The target is the Spx/MgsR family transcriptional regulator from Fannyhessea vaginae.

Target sequence: MRYMQTDSASVTLLWYPRCSTCKKAKAWLDMHKVDYKLRDIVEQNPTPEELSLWFACSSYDNPRRLCNTSGVLYRQMNLKAQLDAGMSTHELFELMGTEGKLVKRPLLVVRCDEKITAVCAGFREEEWTRALNL

Starting binder: ENEIIEESEEEEEELLEMLAKYFKEALEDRDPDGDYMSPEELYDDWIEEAKELYPKYMSERTLRRLRRRLRRIIKQ

The two are predicted to dock like this:
Amino acid sequence: MRYMQTDSASVTLLWYPRCSTCKKAKAWLDMHKVDYKLRDIVEQNPTPEELSLWFACSSYDNPRRLCNTSGVLYRQMNLKAQLDAGMSTHELFELMGTEGKLVKRPLLVVRCDEKITAVCAGFREEEWTRALNL
Amino acid sequence: ENEIIEESEEEEEELLEMLAKYFKEALEDRDPDGDYMSPEELYDDWIEEAKELYPKYMSERTLRRLRRRLRRIIKQ
């Protein structure tokens, strides 16, 4: 039975189209026939307000989980050291709002009745299966 | 003209060294509060990100040099 989503449910896949893990995530969603909207993290860069909301609605205890910590920019900007030295969550999300390549991709945001019910950073089949009630 | 060519080659070499150094760090000294990526996933994404960040330098020749350095790091 494939109708566990309600008419008020919405799913957004935030991705970077040329990223290999993003392509895998998209293919996985298509295989499960999930209705979702695509959002390019560079062309439609998440705002600091969105990042703050997504973090607050997530199960994550560290804002770095929304950041592309394995990426070139993260290393080039020495963000790990800055965060370890006390860069605030606010400061991090302000920076990510200016550079979408710092946002972890793929990123799944699930809403039901206009409320966020799941935020999943990075493609993890078990986590995404639970978030989408598949 | 020679000075311009040498300066461009130095800039390219510095970029490749930086990208390889940070790739090795991303594999060996992961941020435990971040997300995990396998070496092959990281390799693929690293190439695409480098092309996005440094398009001026990413000719086919430069990309071939970058790939070779990253593959060498993975084999270590």
């Amino acid at each position: 039975m494939r109708y566990m989503q309600t008419d008020s449910a919405s799913v957004t896949l935030l991705w970077y189209p040329r990223c290999s893990t993003c392509k895998k995530a998209k293919a996985w969603l298509d295989m499960h026939k999930v209705d979702y909207k695509l959002r390019d993290i560079v062309e439609q860069n998440p705002t600091p307000e969105e990042l703050s909301l997504w973090f607050a609605c997530s199960s994550y205890d560290n804002p770095r989980r929304l950041c592309n910590t394995s990426g070139v920019l993260y290393r080039q900007m020495n963000l790990k050291a800055q965060l370890d030295a006390g860069m605030s969550t606010h400061e991090l999300f302000e920076l990510m709002g200016t550079e979408g390549k710092l946002v972890k991709r793929p990123l799944l945001v699930v809403r039901c009745d206009e409320k966020i019910t799941a935020v999943c950073a990075g493609f993890r089949e078990e986590e995404w299966t639970r978030a989408l009630n598949l | 003209e020679n000075e311009i060519i040498e300066e461009s080659e130095e800039e390219e070499e510095e970029l490749l060294e930086m990208l390889a150094k940070y790739f090795k760090e991303a594999l060996e000294d992961r941020d435990p509060d971040g997300d995990y990526m396998s070496p092959e996933e990281l390799y693929d994404d690293w190439i695409e990100e480098a092309k996005e960040l440094y398009p001026k330098y990413m000719s086919e020749r430069t990309l071939r040099r970058l790939r070779r350095r990253l593959r060498r790091i993975i084999k270590q």

All structures and binding effects described here are predicted by computation, and none has been measured.

What happens when the binder's Trp46, in helix 2, undergoes the swap Trp46→Phe?

Result: The mutant ranks about level with the starting design, which remains the reference. The smaller ring keeps target Val72 but lets go of target Gly71, suggesting that the full indole is dispensable.

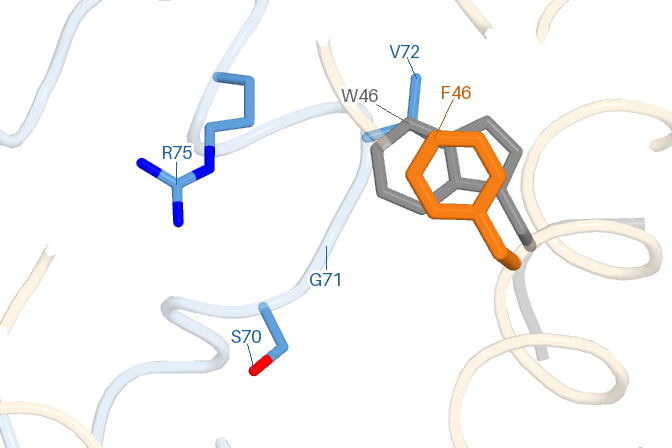
Trp46→Phe beside target Gly71 and Val72, with the old side chain gray, the new one orange and target residues blue. Each close-up shows one of several predicted models, with close polar atoms joined by dashes; the text goes by what most predictions agree on, which may be fewer bonds.

How does Leu53→Tyr, at the end of the binder's helix 2, fare?

Result: It ranks lower. Tyrosine touches the same target residues as leucine (Val72, Leu73 and Lys101), but binder Asp45 and Glu49 each lose a hydrogen bond to the target backbone. The larger ring may shift the helix.

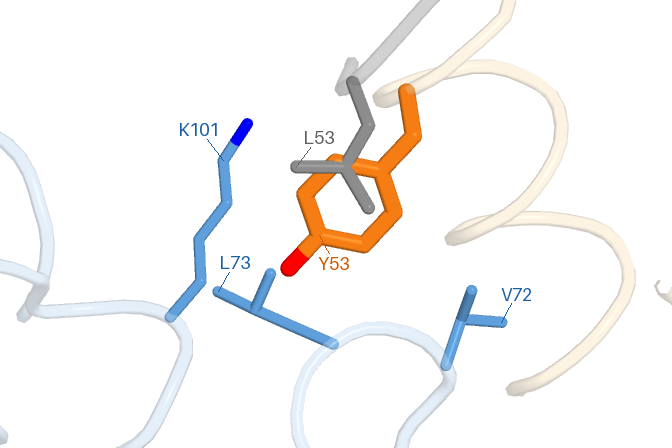
Leu53→Tyr with target Val72, Leu73 and Lys101.

What does Asp35→Pro do in the loop after the binder's first helix?

Result: Predicted binding is essentially unchanged. Proline gives up salt bridges to target Arg65, Lys104 and Arg124 yet still rests against the first two. That packing, perhaps with a stiffer loop, may offset the lost charge.

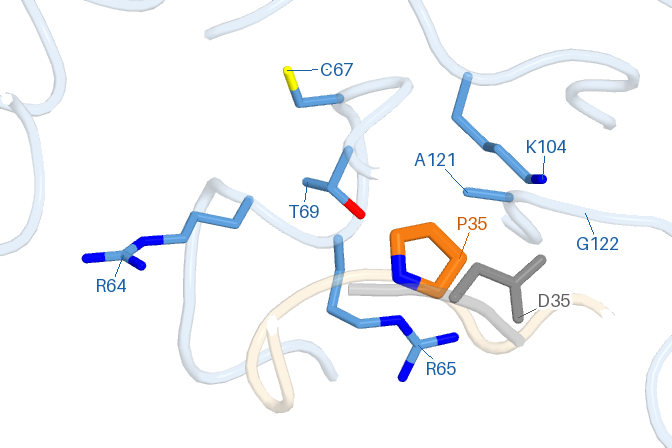
Asp35→Pro near target Arg65, Thr69 and Lys104.

Where does Glu41→Asp, in binder helix 2, place the design?

Result: It ranks higher and becomes the reference. Both acids lie against target Thr21 and pair with target Lys24, so the contacts do not explain the gain. A shorter side chain may sacrifice less freedom in making the same salt bridge.

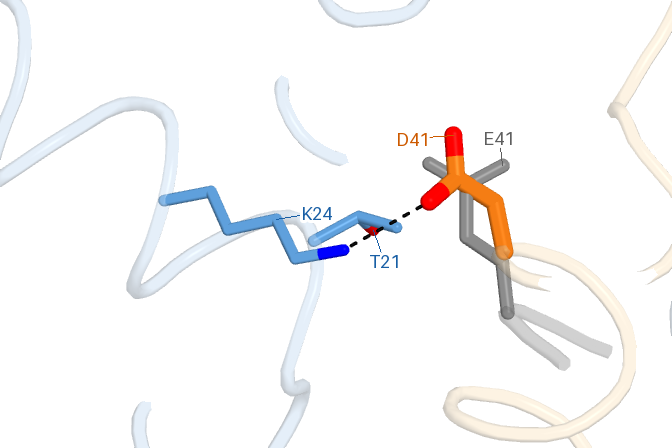
Glu41→Asp beside target Thr21 and Lys24.

With Asp41 now in the binder, what follows from Leu53→Arg?

Result: The swap is expected to hurt. Arginine stays on target Val72, trades target Lys101 for Leu73 and hydrogen-bonds to target Gln76. Taken with the tyrosine mutant, this suggests that the patch suits a compact, nonpolar side chain.

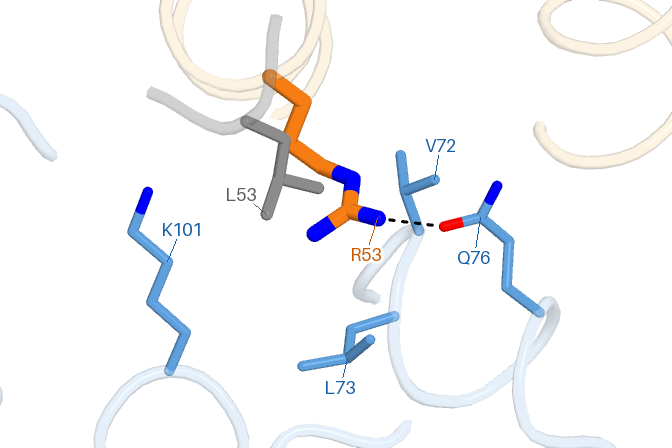
Leu53→Arg among target Val72, Leu73, Gln76 and Lys101.

What is the effect of Tyr36→Ser in the binder loop?

Result: It is computed to be unfavorable. Tyrosine only grazes target Arg124, whereas serine hydrogen-bonds to the backbone of target Phe123. However, binder Asp31 loses its salt bridge to target Arg64, and binder Met37 leaves target Ser70, hinting at a rearranged loop.

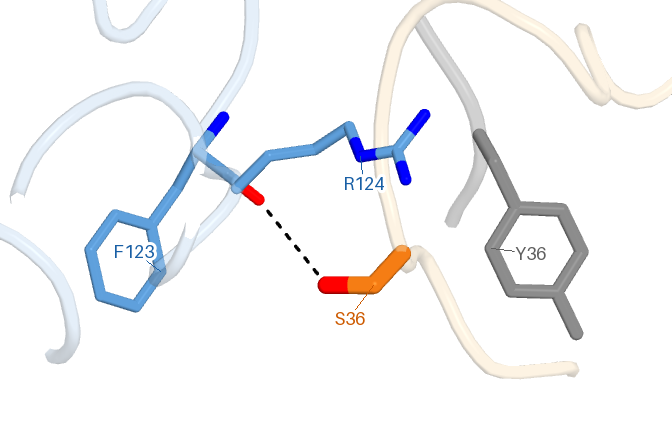
Tyr36→Ser near target Phe123 and Arg124, with the old binder overlaid on the new pose.

How does Glu49→Met, in binder helix 2, compare with the reference?

Result: This mutant ranks lower. Glutamate hydrogen-bonds to the backbone of target Val72 and Leu73, while methionine only leans on target Val72 and Lys101. Nonpolar contact apparently cannot replace a carboxylate that satisfies backbone NH groups.

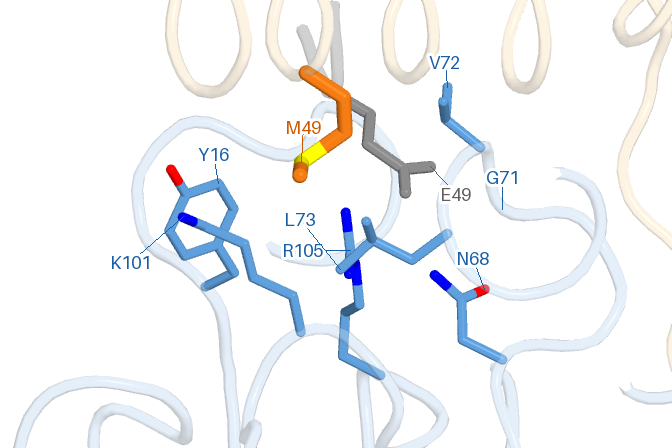
Glu49→Met with target Gly71, Val72, Leu73 and Lys101.

What if the binder loop carries Asp35→Gln?

Result: The computed effect is unfavorable. Glutamine finds hydrogen bonds to the backbone of target Arg64, Arg65 and Cys67 but forfeits aspartate's salt bridges. Unlike proline, it also loses the packing against target Arg65 and Lys104, which may be the difference.

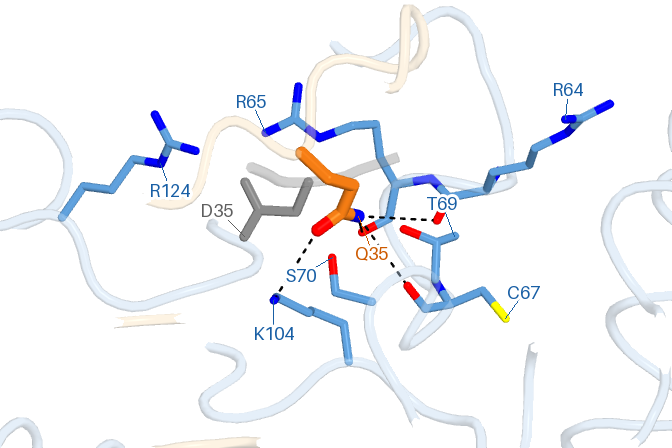
Asp35→Gln among target Arg64, Arg65, Cys67 and Lys104.

How does binder helix 2 respond to Trp46→Leu?

Result: The design ranks lower. Leucine holds no lasting contact where tryptophan covers target Gly71 and Val72, and binder Met37 and Leu42 both come off target Ser70. Since phenylalanine is tolerated, this wider loosening may matter more than losing the indole.

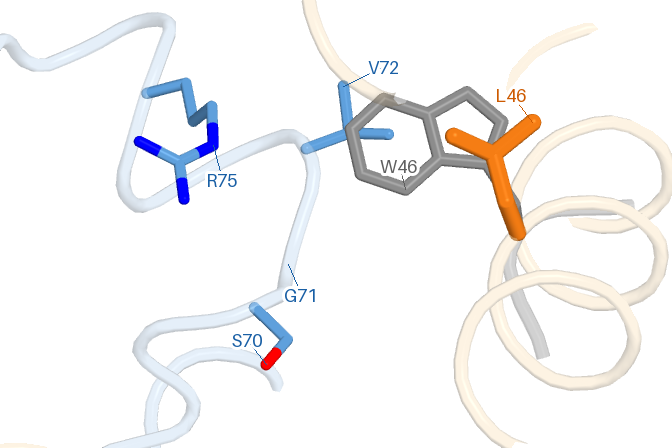
Trp46→Leu near target Ser70, Gly71 and Val72.

What comes of Tyr36→Gly in the binder loop?

Result: Glycine is expected to hurt. Either residue only brushes target Arg124, but the loop's links to target Arg64 and Ser70 break, as they do with serine. Tyrosine may therefore serve mainly to shape the loop.

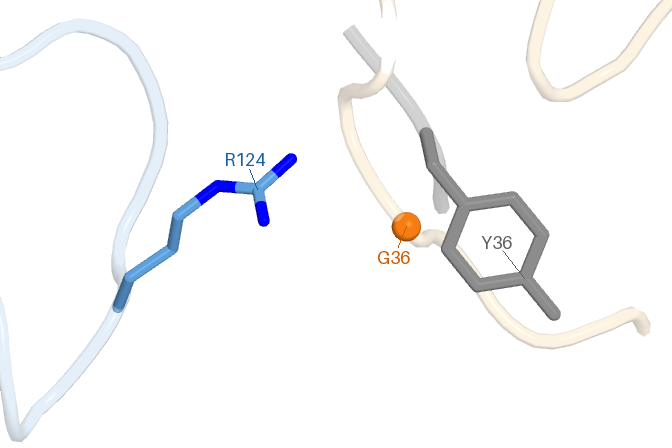
Tyr36→Gly beside target Arg124.

Where does a binder with Trp46→Thr stand?

Result: It ranks about even with the reference and is not kept. Threonine hardly reaches target Val72, but the binder's contacts with target Ser70 survive, unlike in the leucine mutant. Preserving these neighbors seems more important than side-chain size.

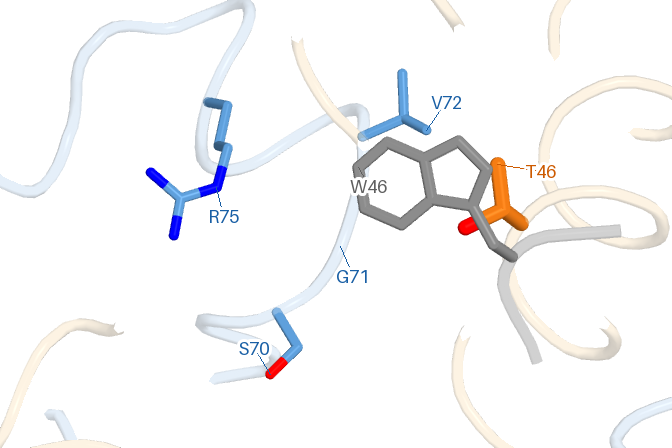
Trp46→Thr with target Ser70, Gly71 and Val72.

What does Ala26→Leu do in binder helix 1?

Result: The swap is computed to be unfavorable. Alanine skims target Ser70 and Arg75, and leucine settles against that serine with nothing lost elsewhere. The contacts leave this outcome unexplained.

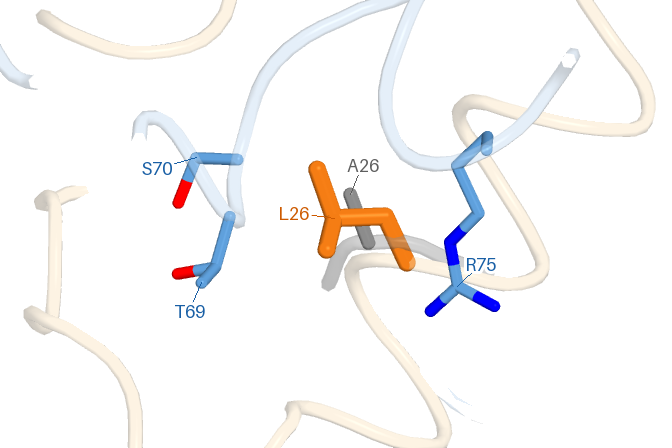
Ala26→Leu near target Thr69, Ser70 and Arg75.

How does Asp35→Ser play out in the binder loop?

Result: It ranks below the reference. Serine retains neither the salt bridges nor the packing against target Arg65 and Lys104. A short, neutral side chain probably offers this basic patch too little.

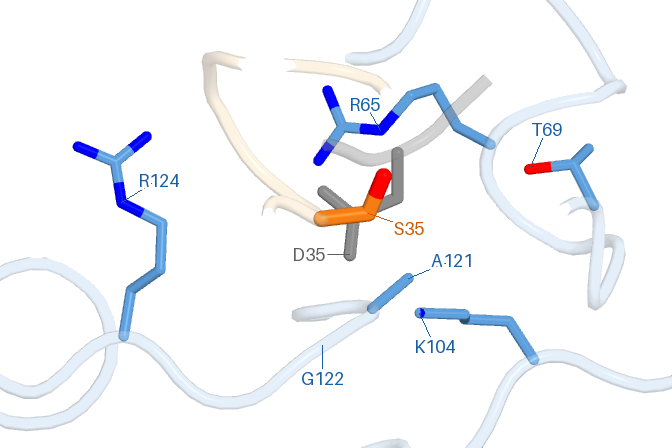
Asp35→Ser with target Arg65, Lys104 and Arg124.

What follows when Asp45→Asn puts an amide into binder helix 2?

Result: Little change is predicted, and the reference stays. Hydrogen bonds to target Ser20 and Thr21 vanish, as does binder Asp41's salt bridge. Meanwhile, binder Glu49 gains a hydrogen bond to target Asn68 and a salt bridge to target Arg105, which may compensate.

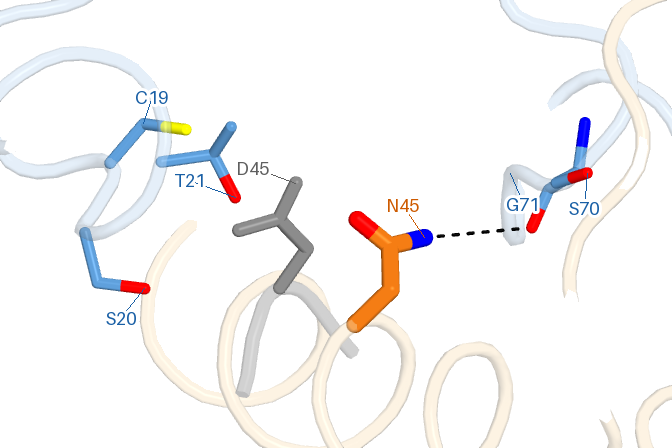
Asp45→Asn near target Ser20, Thr21, Ser70 and Gly71.

What about Asp35→Lys in the binder loop?

Result: Lysine is expected to hurt. Aspartate's contacts disappear, and the new side chain finds no stable partner. Repulsion from target Arg65, Lys104 and Arg124 plausibly adds to the loss of packing.

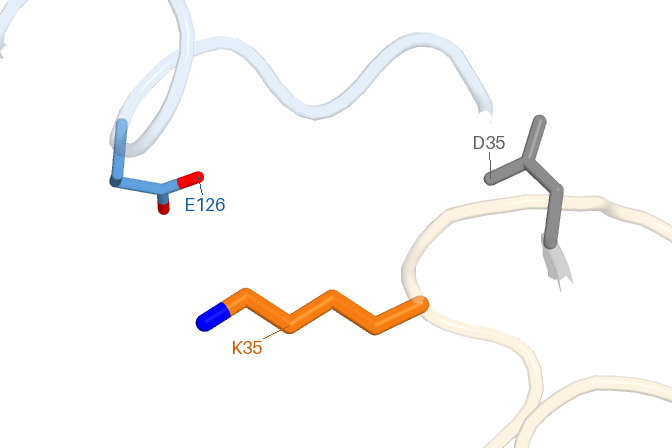
Asp35→Lys with target Glu126, the old binder superimposed on the new pose.

How does Asp33→Tyr, in the same binder loop, turn out?

Result: It is computed to be favorable, and this mutant becomes the reference. Aspartate touches only target Asn62, while tyrosine also lies against target Arg64, as binder Asp31 now does. The broad ring probably gives the arginine a useful packing surface.

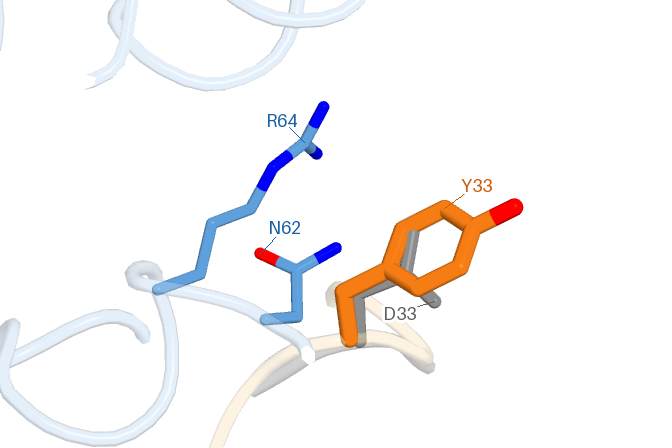
Asp33→Tyr beside target Asn62 and Arg64.

With Tyr33 and Asp41 in the binder, what does the loop swap Asp29→Glu bring?

Result: The mutant ranks lower. Glutamate replaces a backbone hydrogen bond to target Arg75 with a salt bridge and reaches target Lys80. Binder Asp31, however, loses its hold on target Arg64 and Tyr74, which likely outweighs those gains.

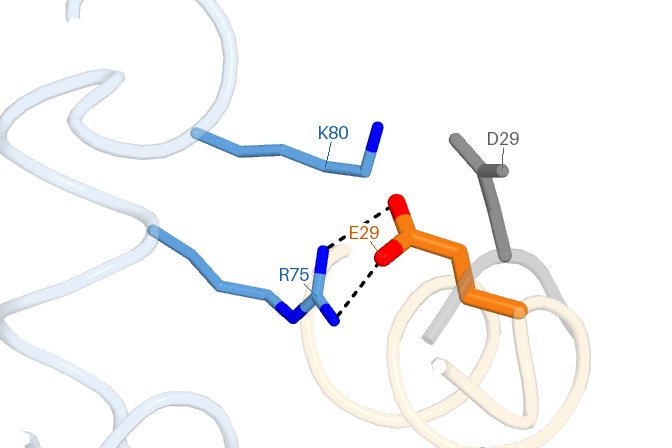
Asp29→Glu with target Arg75 and Lys80.

The best design carries Glu41→Asp and Asp33→Tyr, ranks far higher than the start and has a confidently predicted interface.

Final binder: ENEIIEESEEEEEELLEMLAKYFKEALEDRDPYGDYMSPEDLYDDWIEEAKELYPKYMSERTLRRLRRRLRRIIKQ

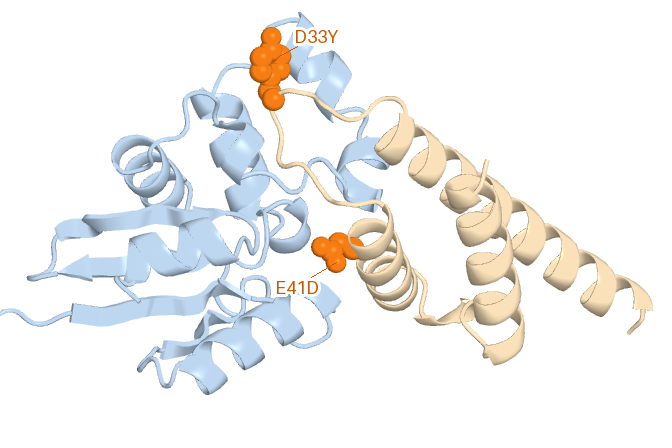
The final complex, with the target pale blue, the binder pale orange and the side chains changed from the start as orange spheres.

The predictions favor a largely acidic binder loop against the target's basic residues. Binder Asp31 engages target Arg64 and Tyr74, with an aromatic ring at position 33 alongside. Binder Asp35 meets target Arg65, Lys104 and Arg124; proline is tolerated there, but glutamine, serine and lysine are best avoided. Binder Asp29 and Tyr36 are worth keeping, apparently to support the loop's other contacts.

Along binder helix 2, the predictions favor a short acid at 41 facing target Lys24, glutamate at 49 for the backbone of target Val72 and Leu73, and leucine over tyrosine or arginine at 53, against target Val72. Binder position 45 accepts asparagine, and 46 accepts phenylalanine or threonine, while leucine is disfavored at both 46 and 26. A new hydrogen bond or salt bridge is not expected to help when it comes at the cost of the loop's existing contacts.